# Antibody replacements at the surface of a bacterial lipoprotein

The surface covered by this antibody Fv comprised several strands, a short helix and adjoining loops of a putative T6SS immunity periplasmic lipoprotein from Franconibacter helveticus. All structures and effects described here were predicted by a structural model and, though plausible, have not been verified by experiment.

Target sequence: MKKYFLPFFVLLLAGCPSGDRINLSTADVKLTDGKLCVYVKEKLLLASENILRISIWSYEEQKNIYEKTHTDSSPVLKANRCLPDLDDVNFSHGYSYSVTISTPLHSYVTPEFQAVNTAHGFALSKREN

Starting design: VH: QVQLQQSGAELVRPGTSVKISCKASGYNFAMYFMGWVKQRPGHGLEWIGDIYPGNGQTNYNEKFKGKATLTADTSSSTAYMQLSSLTSEDSAVYFCATEYISLWYWGQGTTLTVSS VL: DIQMTQSSSSFSVSLGDRTTITCKASEDIDNFLAWFQQKPGNAPRLLISGDNNRATGVPSRFSGSGSGKDYTLSITSLQTEDVATYYCQQDYSTIITFGGGTKLEIK

Co-folded model of the target and the binder:
Amino acid sequence: MKKYFLPFFVLLLAGCPSGDRINLSTADVKLTDGKLCVYVKEKLLLASENILRISIWSYEEQKNIYEKTHTDSSPVLKANRCLPDLDDVNFSHGYSYSVTISTPLHSYVTPEFQAVNTAHGFALSKREN
Amino acid sequence: QVQLQQSGAELVRPGTSVKISCKASGYNFAMYFMGWVKQRPGHGLEWIGDIYPGNGQTNYNEKFKGKATLTADTSSSTAYMQLSSLTSEDSAVYFCATEYISLWYWGQGTTLTVSS
Amino acid sequence: DIQMTQSSSSFSVSLGDRTTITCKASEDIDNFLAWFQQKPGNAPRLLISGDNNRATGVPSRFSGSGSGKDYTLSITSLQTEDVATYYCQQDYSTIITFGGGTKLEIK
Repeated sequence: MKKYFLPFFVLLLAGCPSGDRINLSTADVKLTDGKLCVYVKEKLLLASENILRISIWSYEEQKNIYEKTHTDSSPVLKANRCLPDLDDVNFSHGYSYSVTISTPLHSYVTPEFQAVNTAHGFALSKREN
Repeated sequence: QVQLQQSGAELVRPGTSVKISCKASGYNFAMYFMGWVKQRPGHGLEWIGDIYPGNGQTNYNEKFKGKATLTADTSSSTAYMQLSSLTSEDSAVYFCATEYISLWYWGQGTTLTVSS
Repeated sequence: DIQMTQSSSSFSVSLGDRTTITCKASEDIDNFLAWFQQKPGNAPRLLISGDNNRATGVPSRFSGSGSGKDYTLSITSLQTEDVATYYCQQDYSTIITFGGGTKLEIK
């Protein structure tokens, strides 16, 4: 019985992500009211889970410039909603970053984005070589 | 630069299958969904579905379930759409498209003609 | 599915005039909206996404506005190269949908 059902169980898992990336998905960035908004599109949200950790990696500094770990009352990661409390982060002009959202079962990583100060305020762009 | 290069035009008979490719370059292919869009003359743009190449997860527009099958090969950075049981209704231009850092990028389109 | 409705299928507009193209969503899409321009024989080209973010190389005469269900693309000082079909798109839901398109012509 148990060995006979393994192929069927594997087929159910095959409807899910591949094994080497089953716990990883993509977050994205945008500006909302002139501020960084990190969010996960509905199609990319793998499960309804609490946020454990938010970190921002600087490619130029080769370290996290921001890290917040939730130990008590953790917010739920909701589709299409900006993460709370990123207003305190200081981005350097022309530097590139990536944001990681960690949940108990999954990770969500933004593309590399460049922070730029323009005549019209703070902006995000794709890094030009 | 982000580039999406699609396979060439196809002329096929009704009842057959066709597989259209979309080769991506200039970004991490595994990390961003690849969508497919149908455009018939006079019918605008229809989203067929998408695939997240990193985990193989797919979303299909209900209208195209059973018609389209989406796959991806991360080693070659290429997405595929197979269309089965072709009819004249499937004659269209098909585009692949992705969103990378809030910008949309489109392939050049692949014209499919289903003719008896 | 979220239905996207563009109220006009075509406009004829004089050079140099201002025009607007509207798009209505069947549900609140929270500015998860994009505007595309398409000329015959070409793929769609992104003009504007989200909170009026113009794509690289798009002239400042193009702008977007709106919230909730109601969105507008504005073109000021119309040019000959603006003759095209314009589509709105939502990607708020898992299944992306487009408006029916608005063809812009010169009088």

Numbering is sequential along each chain. Antibody residues are marked VH or VL, and unmarked residues belong to the target. Each round modified the best design so far, called the parent.

## Round 1: VL D30P

VL D30, in CDR-L1, only grazed target K30 and N80. Its replacement with proline was predicted to strengthen binding, and the variant became the parent. Proline kept just a marginal contact with K30, so the contacts did not explain the gain.

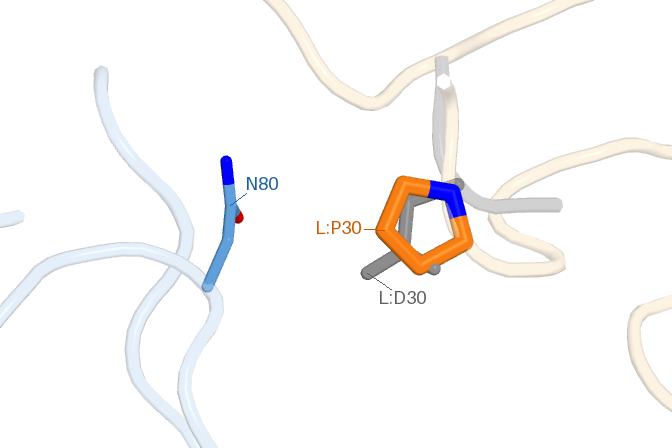
VL D30P near target N80, with the old side chain gray, the new one orange and the target blue. In every panel, a dashed line is a polar contact in that particular model; a bond that most other predictions lack is treated as absent in the text.

## Round 2: VH Y52T/VL P30D

VH Y52, in CDR-H2, hydrogen-bonded to T26 and lay against L44, while VL P30, here returned to aspartate, brushed K30. Predicted affinity increased, and both replacements were kept.

In a shifted pose, VH T52 scarcely reached L44, and VH Y32 and VH F33 lost some packing. However, VH N55 met I22 and bonded to the L24 backbone, and VH N59 bonded to the K43 backbone. The smaller residue may have let CDR-H2 settle differently.

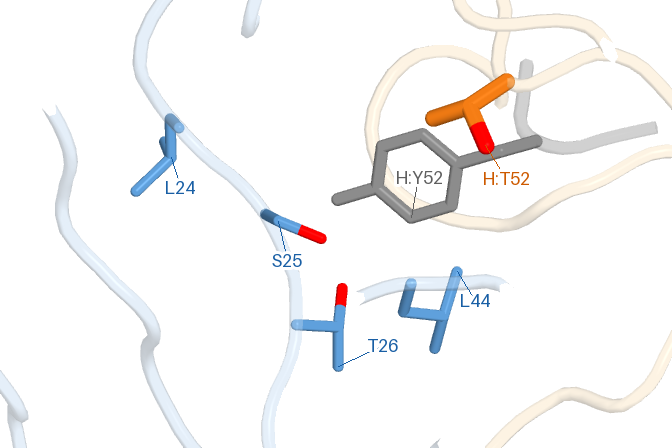
VH Y52T with target L24, S25, T26 and L44.

## Round 3: VL D91G

VL D91, in CDR-L3, rested against K41 and formed a salt bridge with it. With glycine there, predicted affinity decreased sharply, and the parent was retained. The variant could not be placed reliably on the target, but losing the carboxylate paired with K41 was the likely cause.

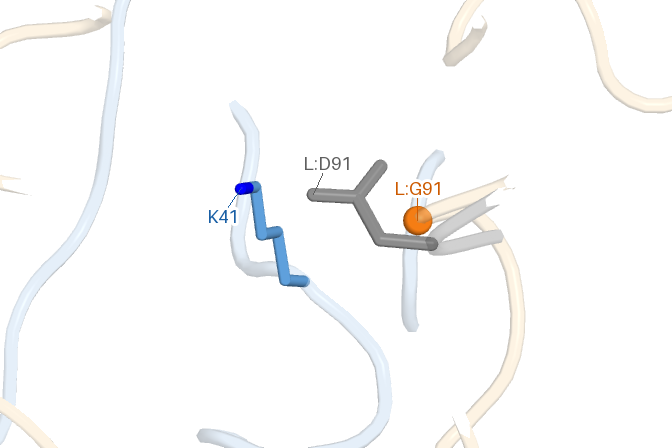
VL D91G, laid onto the parent's pose, with target K41.

## Round 4: VH S102N/VL D91P

VH S102, in CDR-H3, touched and hydrogen-bonded to K126, and VL D91 paired with K41. The double replacement was predicted to weaken binding greatly and was dropped. The pose moved, leaving asparagine in faint contact with D28, V29 and K30 and proline without a stable partner. The missing salt bridge probably contributed, as in round 3.

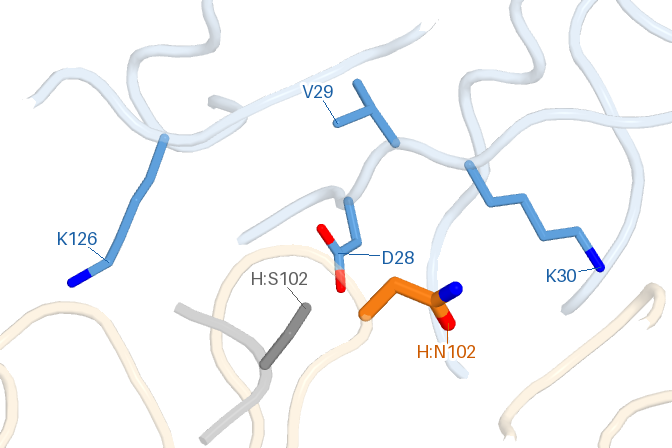
VH S102N with target D28, V29, K30 and K126.

## Round 5: VL T94N

VL T94, in CDR-L3, bonded through its backbone to E42 and K43 of the target helix, made another hydrogen bond to E42 and leaned on K43. Asparagine caused a large decrease in predicted affinity, so the parent stood.

The new residue touched both helix residues but bonded only to K43. Although VL Y92 gained a bond to R81, the salt bridge from VH D50 to K43 disappeared, suggesting that the replacement disturbed the network around this lysine.

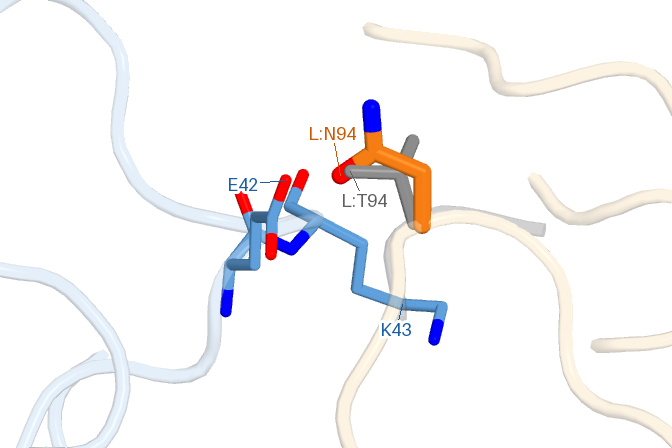
VL T94N with target E42 and K43.

## Round 6: VL I96D

VL I96, also in CDR-L3, lay just within reach of K43. Aspartate was predicted to strengthen binding and was carried forward. It formed a salt bridge with K43, and this charge pairing apparently outweighed the loss of the hydrogen bonds between VL T94 and E42.

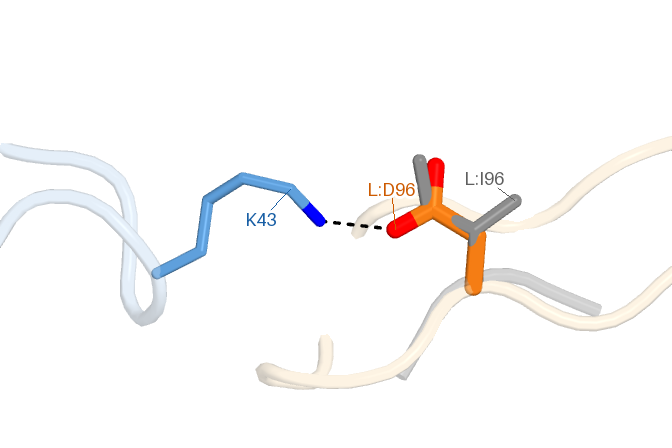
VL I96D with target K43.

## Round 7: VH P53L/VL S93N

VH P53, in CDR-H2, had no persistent target contact, and VL S93, in CDR-L3, skimmed E42 and K43. Predicted affinity decreased, and neither replacement was kept. Both sites engaged the target as little as before. Elsewhere, VH Q57 left L46, while VH Y32 met T26 and VH I101 met P111, a mixture that offered no clear explanation.

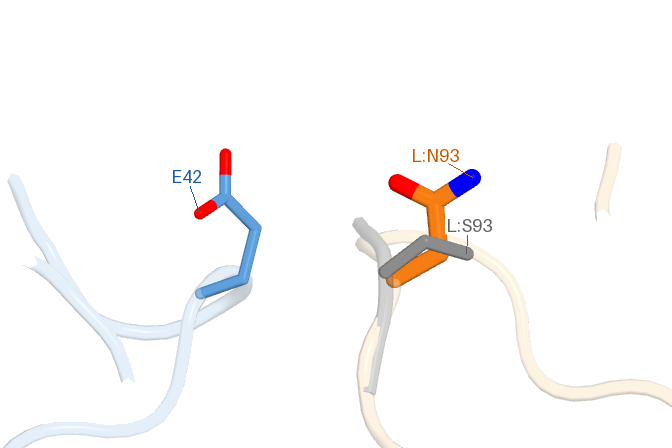
VL S93N with target E42.

## Round 8: VH F33Q/VL D91Q

VH F33, in CDR-H1, packed against K43, while VL D91 held K41. Introducing glutamine at both sites was predicted to weaken binding severely, leaving the parent unchanged.

In an altered pose, VH Q33 contacted K43 and L44, but VL Q91 found no lasting partner. The replacements were not separated, yet every variant lacking VL D91 had fared very poorly, consistent with a need for its negative charge.

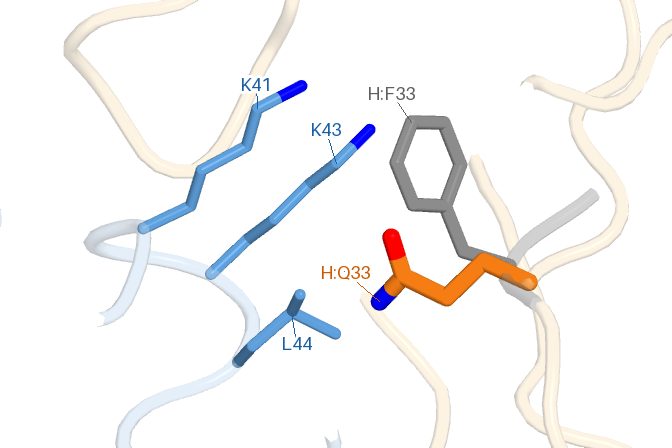
VH F33Q with target K41, K43 and L44.

## Round 9: VH Y32H/T52Y

VH Y32, in CDR-H1, made only glancing contact with P111, as VH T52 did with L44. Together the replacements increased predicted affinity, giving a new parent.

The pose shifted, and histidine packed against P111. The restored tyrosine covered T26 and L44 and hydrogen-bonded to both the side chain and backbone of T26. VH M31 gained packing with T26, and VH Y100 with P111 and K126, while VH N55 released I22 and L24. Closer packing across this face plausibly explained the gain, which could not be assigned to either replacement alone.

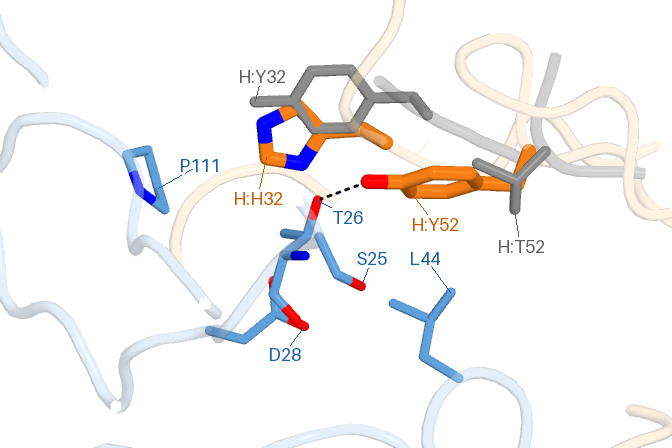
VH Y32H/T52Y with target S25, T26, D28, L44 and P111.

## Round 10: VH Y52H/VL F32N

VH Y52 engaged T26 and L44, and VL F32, in CDR-L1, lay against K30, Y39 and N80. This pair of replacements was predicted to weaken binding and was discarded. Histidine kept a hydrogen bond to T26 and asparagine made one to K30, but the packing at both sites vanished, as did the VL D96 salt bridge. Polar contacts seemingly could not substitute for the larger rings.

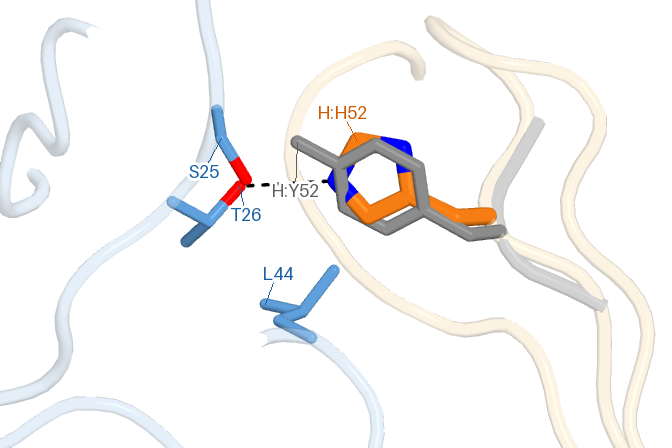
VH Y52H with target S25, T26 and L44.

## Round 11: VH D50T

VH D50, in CDR-H2, formed a salt bridge with K43. Threonine decreased predicted affinity and was not adopted. It touched K43 but could not balance its charge, and the shifted pose brought VH E99 near the similarly negative D28. Both effects probably carried a cost.

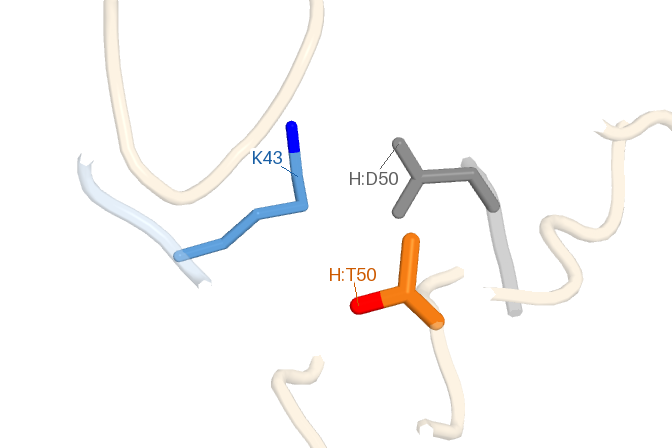
VH D50T with target K43.

## Round 12: VH Y52R

VH Y52, which bonded to T26 and covered T26 and L44, was now replaced alone. Arginine was predicted to weaken binding, so tyrosine stayed. The arginine bonded to T26 and the L24 backbone and rested on S25, but neither it nor VH F33 packed against L44, and VH I101 left V29. The new contacts apparently did not repay the lost hydrophobic packing.

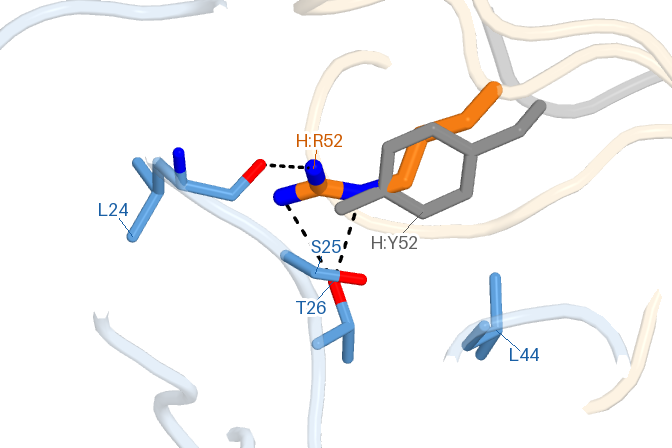
VH Y52R with target L24, S25, T26 and L44.

## Round 13: VL D51S/T94K

VL D51, in CDR-L2, bonded to the backbone of D33 despite their like charges, and VL T94 leaned on K43. Predicted affinity decreased, and the parent was kept.

Serine lost steady contact with the target, while lysine touched E42 and K43 and made a backbone bond to K43. The lost D33 bond or added positive charge beside K43 could have been responsible.

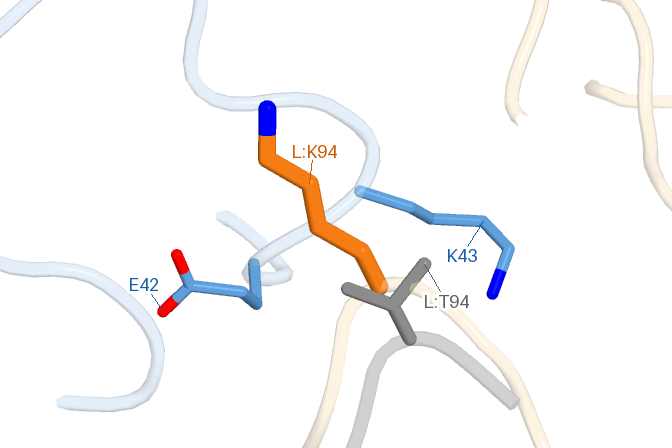
VL T94K with target E42 and K43.

## Round 14: VH M31R/VL T94V

VH M31, in CDR-H1, lay along L24, S25 and T26 and bonded through its backbone to T26, while VL T94 contacted K43. The combination was predicted to weaken binding and was set aside.

Arginine added hydrogen bonds to T26 and the backbones of S25 and V109 but packed only against L24, and valine touched E42 and K43. VH Y52 lost its bond to the T26 backbone, and VH E99 approached D28. These costs may have outweighed the added bonds, although neither replacement was tested alone.

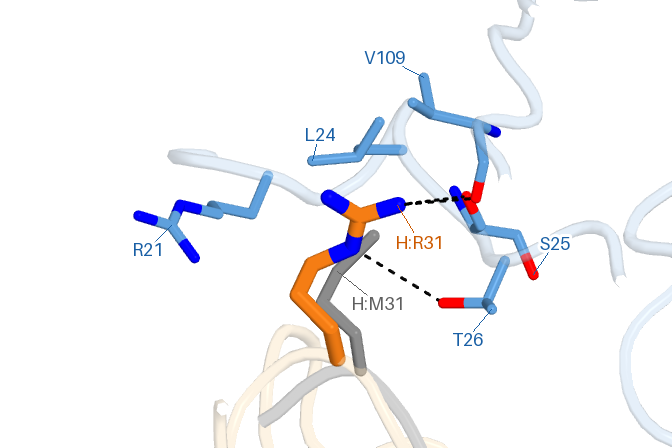
VH M31R with target R21, L24, S25, T26 and V109.

## The resulting design: VH Y32H/VL I96D

The best design came from round 9, with a confidently modelled interface and a large increase in predicted affinity over the start. Because VL D30 and VH Y52 had been restored, it differed only by VH Y32H/VL I96D.

Final design: VH: QVQLQQSGAELVRPGTSVKISCKASGYNFAMHFMGWVKQRPGHGLEWIGDIYPGNGQTNYNEKFKGKATLTADTSSSTAYMQLSSLTSEDSAVYFCATEYISLWYWGQGTTLTVSS VL: DIQMTQSSSSFSVSLGDRTTITCKASEDIDNFLAWFQQKPGNAPRLLISGDNNRATGVPSRFSGSGSGKDYTLSITSLQTEDVATYYCQQDYSTIDTFGGGTKLEIK

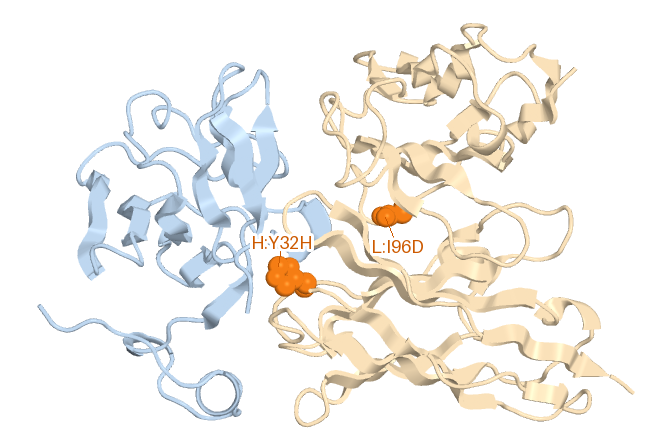
The final complex, with the target pale blue, the antibody pale orange and the side chains of VH H32 and VL D96 as orange spheres.

## What the target wanted from a binder

The predictions favored acidic partners for two target lysines: VL D91, alongside VH E99, at K41, and VH D50 with VL D96 at K43. Around these, they favored hydrophobic or aromatic packing, with VH M31 along L24 to T26, VH H32, VH Y100 and VH I101 around P111, and VL F32 against Y39. At VH position 52, tyrosine suited the final pose better than arginine, although threonine had served well in an earlier one. Threonine remained the preferred residue at VL position 94.

The changes to avoid were removing the aspartates that faced the lysines, especially VL D91, disturbing the network around K43, and exchanging established packing for extra hydrogen bonds.